Scientist: The target is a YqcC family protein from Paraglaciecola: MPRSYSEVEIQLEKLTENLQNTGLWSDKQPSQEAMASVVPFAVDTMPLENWLQFIFIPNMRELIKNKLPLPSKLKILPIAELSFVHVANKQFLLTNIRNIDELFDGELDE

The starting nanobody, numbered sequentially along its chain, is: QVQLQESGGGLVQPGGSLRLSCAASGTSLEFSVMGWYRQAPGKERELVASINGDGGTAYAESVEGRFTISRDNVKNTLYLQMNSLKPEDTAMYYCRDFFINSWGQGTQVTVSS

Predicted starting complex, target first:
């Protein structure tokens, strides 16, 4: 069985709060063309915080809702450290992203 | 540009088998959740099977025991082995990377006597 869906949902809720608290949460979805990016993290069409808000969080919640397998590995933290270098009060946000990556480390089974 | 390209569809008699492939250049199958969806005419797309990087899988009830999802991380290719095909399996089949918000053109599977 995958790592607990409830643990993941808690971290996604914290991620939403941290994006809001740092001023990175947007009221407006990126364009249809930007949302259609096939590049990892959509780095060619949107800033990382938009990918987190409009692609990562909703799709993770879809996996949870349908009881589908969760990712076995995530590596968001390295790009987040680069993307958020100038963000005020980023420490809670970066800690949250580290915790998310660690939930999906394949070496944590058992 | 990175694309998901489905192939392997065709016309087959009830009880037959097909193997679908999805070439995923640019996507790392190890780091993503991948899935096969299907859409019959006039119906919503529905999940058929999904697989994560560790081989964890889930299947729609209607295909469990008949379909097998698998991946080849070296070739970066997703597969769907479909056995004991039935007319209700007739649909356009799409592969999906859950962290990409776009779809390919799909591959048609038609099961007819």

Colleague: All structures here are generated by a model, and all effects on binding are predicted from them rather than measured.

Scientist: What does F99→L do in the binder's CDR3?

Colleague: It is predicted to diminish binding. F99 lies against the target's F56, M60 and P71. Leucine keeps P71 and reaches L74 but loses F56 and M60, so this greasy patch probably suits a broad ring better. The starting design remains the reference.

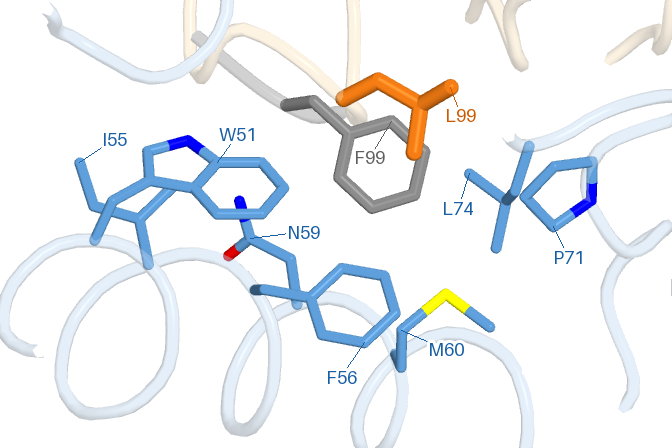
F99→L near target F56, M60, P71 and L74, with the old side chain gray, the new one orange and target residues blue. Each close-up shows one of several predicted models, with close polar atoms joined by dashes; a bond that most other predictions lack is treated as absent in the text.

Scientist: And F98→P, next door?

Colleague: Predicted binding is about unchanged, so the reference stays. Proline only grazes the target, giving up F98's backbone hydrogen bond to target N59 and its packing against L63 and L68. Binder Y37 also loses its bond to target E62. New backbone bonds from binder F31 to target S72 and K73 may compensate.

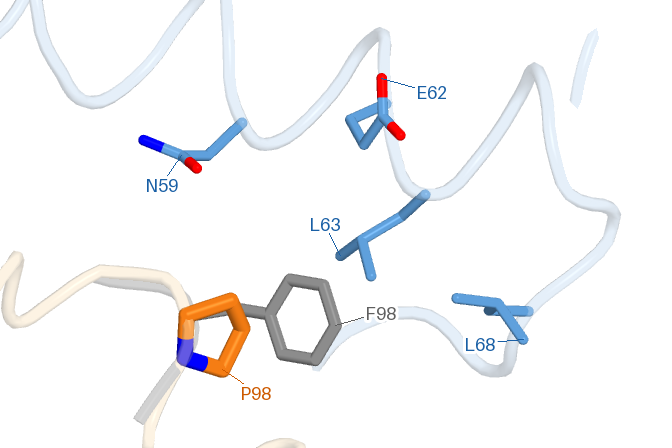
F98→P beside target N59, E62, L63 and L68.

Scientist: What about F98→Y?

Colleague: That is predicted to boost binding, and it becomes the reference. Tyrosine keeps the same contacts with target N59, L63 and L68. Nearby, binder F99 trades target M60 for L74 and gains a backbone hydrogen bond to W51, while binder N101 reaches target I55. The benefit may come from how the loop settles, since the hydroxyl has no evident partner.

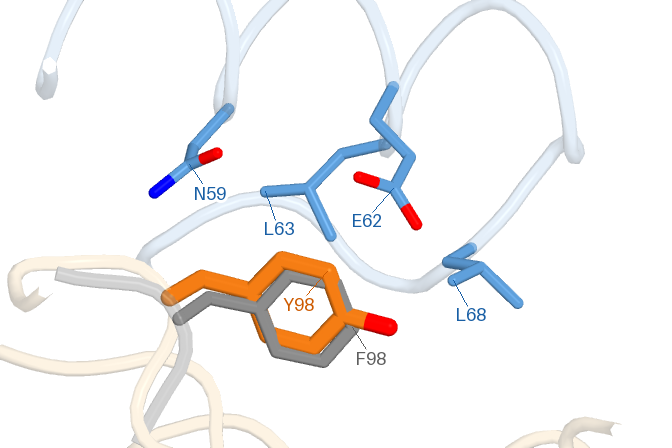
F98→Y with target N59, E62, L63 and L68.

Scientist: How does A58→L fare in CDR2?

Colleague: This mutant is less likely to bind, by the model, and is set aside. Alanine touches target P69, and leucine adds L68, but the binder's framework L47 loses its own contact with L68. The larger side chain seems to displace an existing partner.

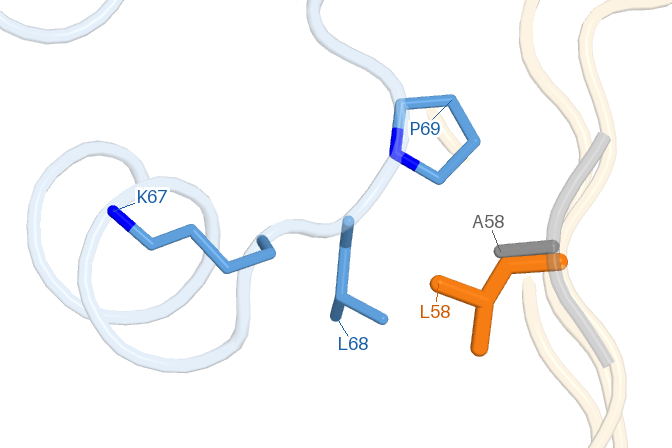
A58→L next to target K67, L68 and P69.

Scientist: What happens with L29→M in CDR1?

Colleague: The model predicts essentially no change in binding, and the reference holds. Neither side chain makes lasting contact with the target, which may explain the tolerance, although binder F99 regains target M60.

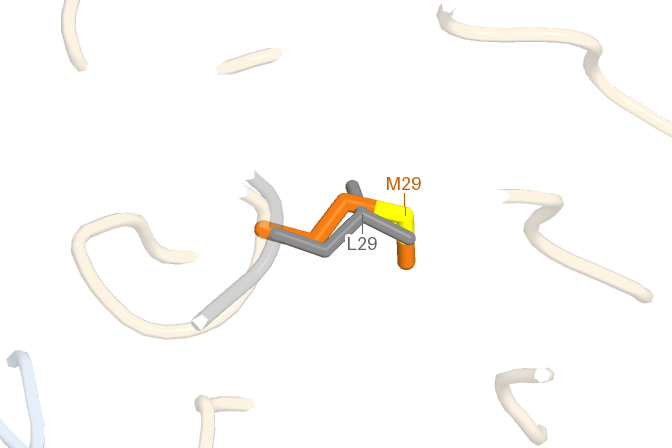
L29→M, with no target residue near enough to draw.

Scientist: Suppose we combine V33→I + Y98→T + S102→Q?

Colleague: Together they are predicted to diminish binding sharply, and the model cannot place the mutant reliably. In the reference, V33 nestles among target L63, L70 and P71, Y98 covers L63 and L68, and S102 only skims the surface. Crowding at 33 or losing the ring at 98 could matter, but the effects cannot be separated. None is kept.

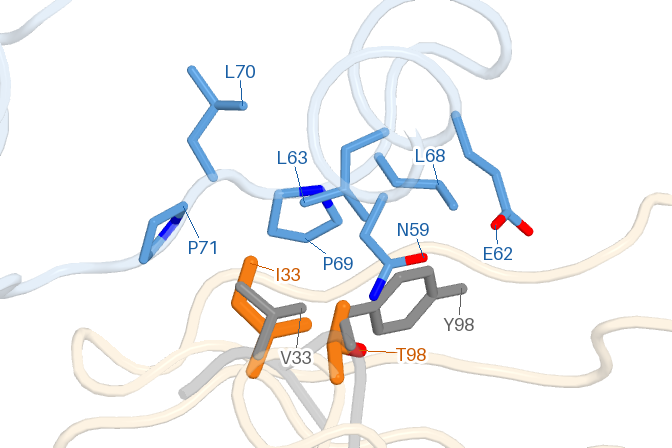
V33→I and Y98→T near target L63, L68, L70 and P71.

Scientist: And G53→T + Y98→Q + I100→L?

Colleague: By the model, this one is far less likely to bind, with no dependable complex, so it is dropped. G53 has a backbone hydrogen bond to target S72, and threonine might restrict that backbone. Glutamine puts a polar group by the target's L63 and L68, while leucine reshapes the residue touching target V38. Any of these could contribute.

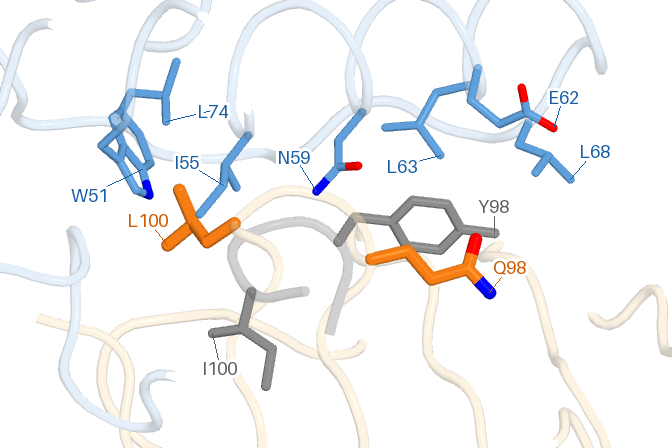
Y98→Q and I100→L among target I55, N59, L63 and L68.

Scientist: What do E30→N + N52→L + F99→I give?

Colleague: A large predicted loss of binding and an uncertain placement, so the reference stands. The mutations remove the charge that pairs with target K73, the amide that hydrogen-bonds to the backbone of target L70, and the ring against target W51, F56, P71 and L74. Their individual costs are unknown.

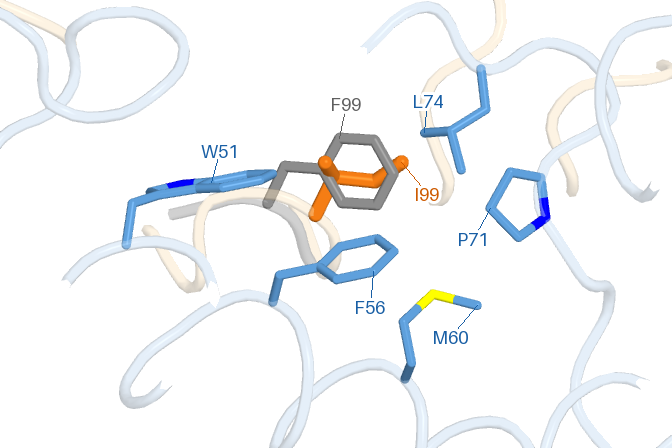
F99→I, laid onto the reference's pose, with target W51, F56, P71 and L74.

Scientist: How about V33→Y alone?

Colleague: It is predicted to diminish binding severely and is not kept. Valine fits among target L63, L70 and P71, whereas the tyrosine mutant has no convincing bound arrangement. With just one mutation the position is clearly responsible, and the likely reason is too little room for a ring.

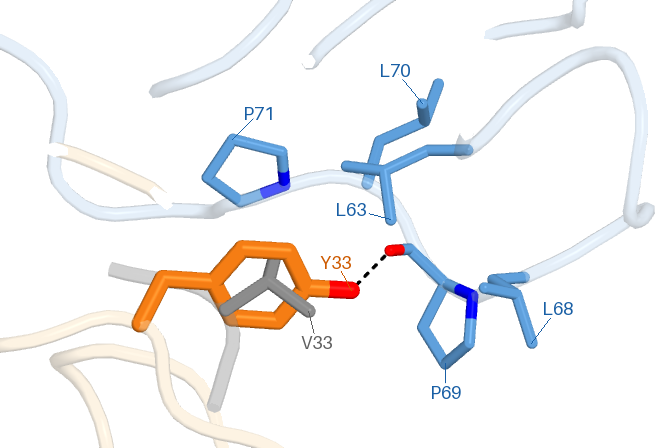
V33→Y facing target L63, L70 and P71.

Scientist: What of E30→L + F31→Y + A58→P?

Colleague: Binding becomes much less likely, by the model, and no reliable complex emerges. The reference, which stays, holds target K73 with a salt bridge from E30 and packing from F31. Leucine cannot form that bridge, tyrosine adds a hydroxyl nearby, and proline constrains the binder's backbone by target P69. No single cause can be picked out.

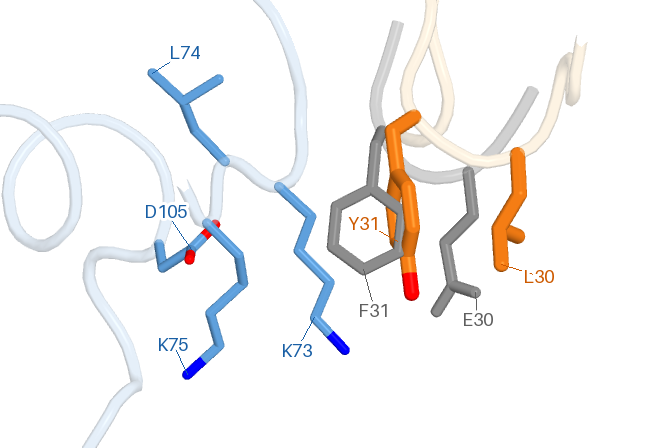
F31→Y and E30→L near target K73, L74 and K75.

Scientist: And F31→G + R96→I + N101→Y?

Colleague: These are predicted to diminish binding greatly, leaving the placement unresolved and the reference as it was. Glycine removes the ring against target K73. Isoleucine cannot reproduce R96's salt bridge to target E62 or its hydrogen bond to N59. Tyrosine enlarges the residue by target M35 and I55, but its own effect is hidden among the others.

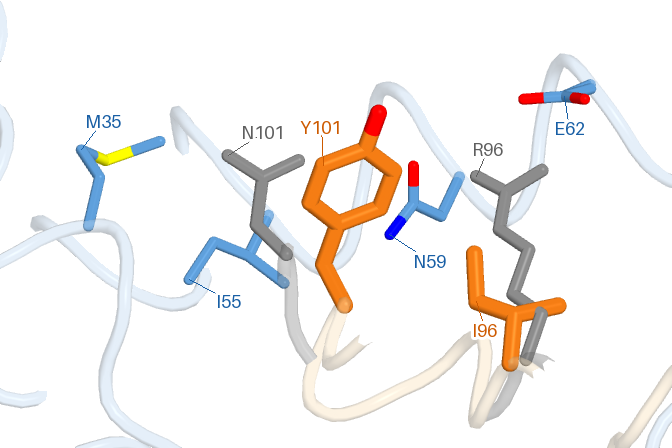
N101→Y and R96→I, laid onto the reference's pose, with target M35, I55, N59 and E62.

Scientist: What follows from A58→G + Y98→F?

Colleague: The pair is less likely to bind, by the model, and is discarded. Glycine lacks alanine's methyl and hardly meets target P69. F98 keeps the tyrosine's contacts, but binder F99 loses its bond to target W51 while regaining M60, and binder N101 leaves target I55. That largely undoes the shift seen with F98→Y, so glycine need not be the cause.

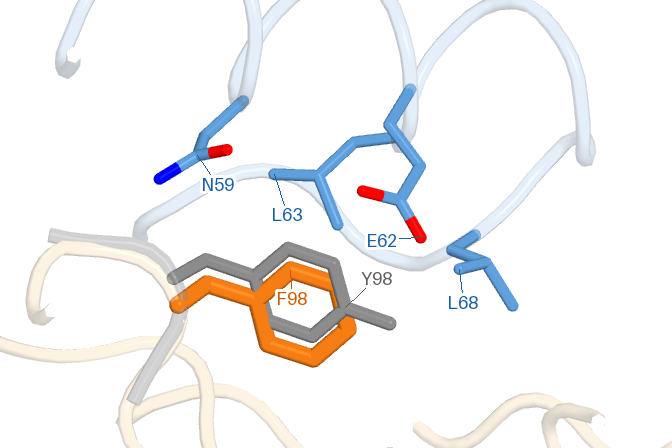
Y98→F alongside target N59, E62, L63 and L68.

Scientist: Then N52→S + Y98→F + F99→G?

Colleague: The model predicts a steep fall in binding and offers no trustworthy complex, so we keep the reference. Serine may be too short to reach the backbone of target L70 as N52 does. Glycine strips away the side chain that meets target W51, F56, P71 and L74. That fits the F99→L result, though it is not isolated here.

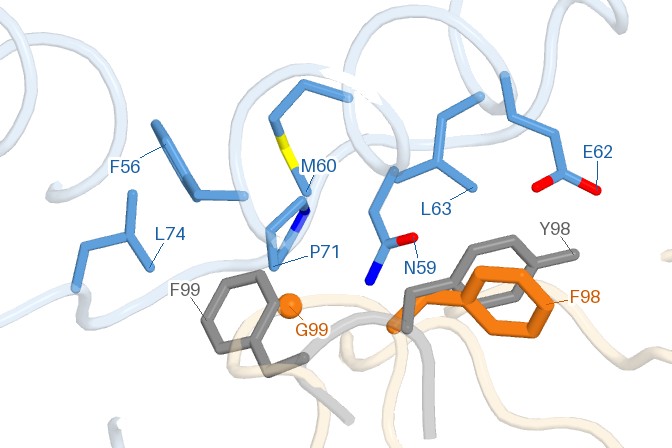
Y98→F and F99→G near target F56, L63, P71 and L74.

Scientist: What about N52→A + S102→R?

Colleague: This mutant is far less likely to bind, by the model, which cannot settle on its position. Alanine lacks the amide that bonds to target L70 and offers less surface to P69. Arginine adds bulk and charge where S102 only brushes target A36, S37 and V38. Either could be responsible, and neither is retained.

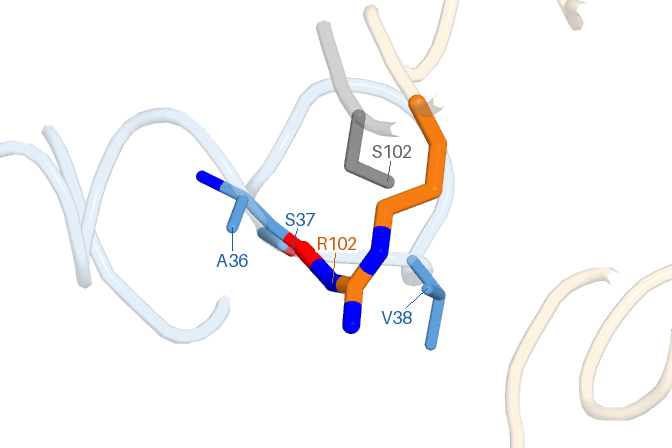
S102→R by target A36, S37 and V38.

Scientist: How does Y98→H + F99→Y + S102→G turn out?

Colleague: It is predicted to diminish binding heavily, with no credible placement, and the reference continues. Both positions keep a ring, but histidine is more polar against target L63 and L68, and tyrosine brings a hydroxyl toward the patch around target W51 and L74. Glycine may also loosen the loop. Keeping rings is evidently not enough in this combination.

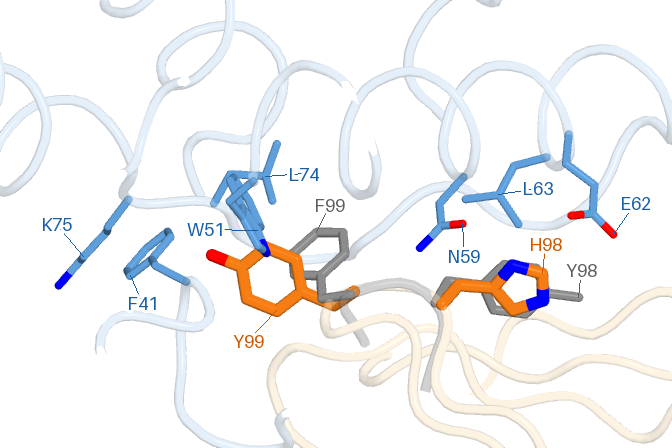
F99→Y and Y98→H with target W51, N59, L63 and L74.

Scientist: And L29→M + Y98→F + N101→Y?

Colleague: This combination is predicted to boost binding, and all three mutations enter the reference. M29 still makes no lasting target contact. F98 keeps target N59, L63 and L68 and adds E62. Y101 meets target M35 and I55 as asparagine did, presumably covering them better with its ring. That is a plausible source of the gain, since L29→M alone was neutral and tyrosine was earlier preferred at 98, but N101→Y is not tested alone.

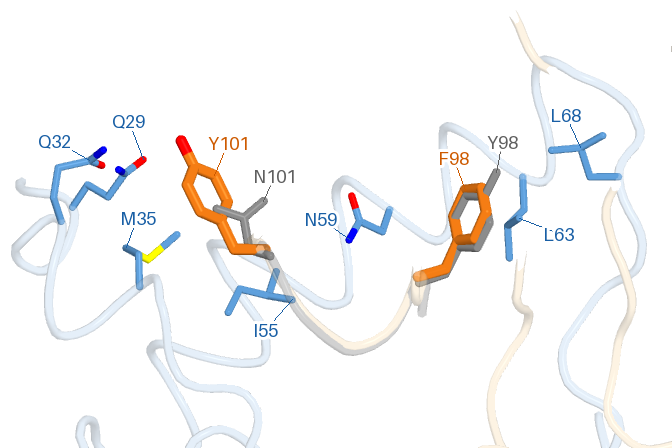
Y98→F and N101→Y near target M35, I55, N59 and L63.

Scientist: What does I100→V + Y101→T do?

Colleague: It makes binding far less likely, by the model, so neither is kept. Valine still touches target V38 but lacks I100's backbone hydrogen bond to target N59. Threonine keeps target M35 and bonds to its backbone, yet loses I55. Binder F99 also shifts from target W51 and L74 toward N59 and M60. The smaller side chains may together support the loop less well.

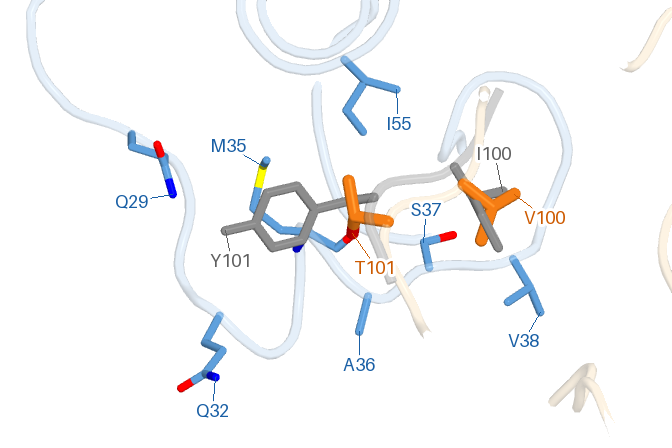
Y101→T and I100→V beside target M35, V38 and I55.

Scientist: And S50→I + G56→N in CDR2?

Colleague: The model predicts a boost in binding, and this mutant becomes the reference. Serine hardly reaches target L68 and P69, whereas isoleucine rests against both. Binder 56 only grazes target P69 before and after. Binder F98 meanwhile gives up target E62 and L68 and leans on N59. The added nonpolar contact at 50 is the likelier explanation, though the mutations are not separated.

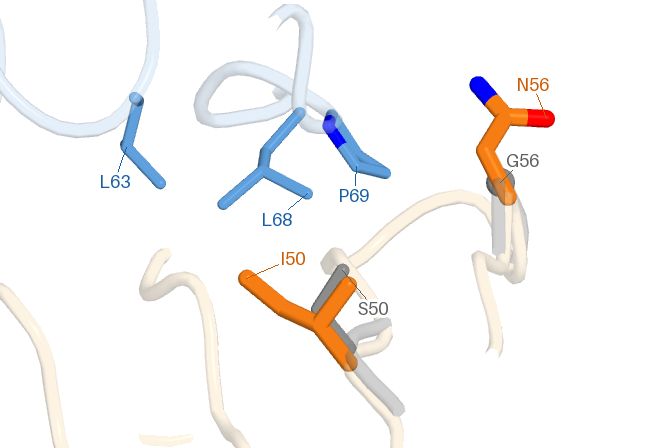
S50→I and G56→N near target L63, L68 and P69.

Scientist: Which design is best overall?

Colleague: That last mutant, which is far more likely to bind than the start, by the model, and has a confidently predicted interface. It carries L29→M + S50→I + G56→N + N101→Y, with position 98 back to phenylalanine.

Its sequence is: QVQLQESGGGLVQPGGSLRLSCAASGTSMEFSVMGWYRQAPGKERELVAIINGDGNTAYAESVEGRFTISRDNVKNTLYLQMNSLKPEDTAMYYCRDFFIYSWGQGTQVTVSS

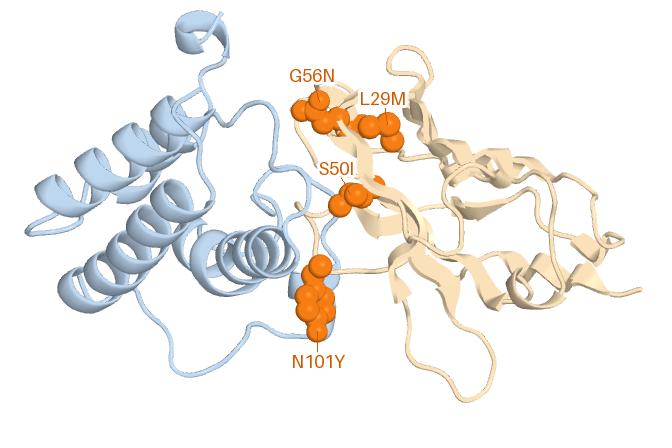
The whole final complex, with the target pale blue, the binder pale orange and side chains that differ from the start as orange spheres.

Scientist: So what does this target want from a binder?

Colleague: The predictions favor closely fitted nonpolar side chains over the target's L63 and its stretch from L68 to L74. On the binder, that means a compact valine at 33, alanine at 58, phenylalanine at 99 and probably isoleucine at 50 beside L47. Phenylalanine or tyrosine serves at 98, depending on the other mutations, although proline was tolerated. Tyrosine at 101 appears to suit target M35 and I55.

The favored design also keeps polar anchors: binder R96 and Y37 to target E62, binder N52 to the backbone of target L70, and the CDR3 backbone to target N59 and W51. Binder F31 lies along target K73.

The predictions argue against a bulky ring at 33, and against leucine at 58 or 99. They also caution against stripping R96 or N52 of their polar groups, or shrinking 100 and 101 together, though that evidence comes only from combined mutations.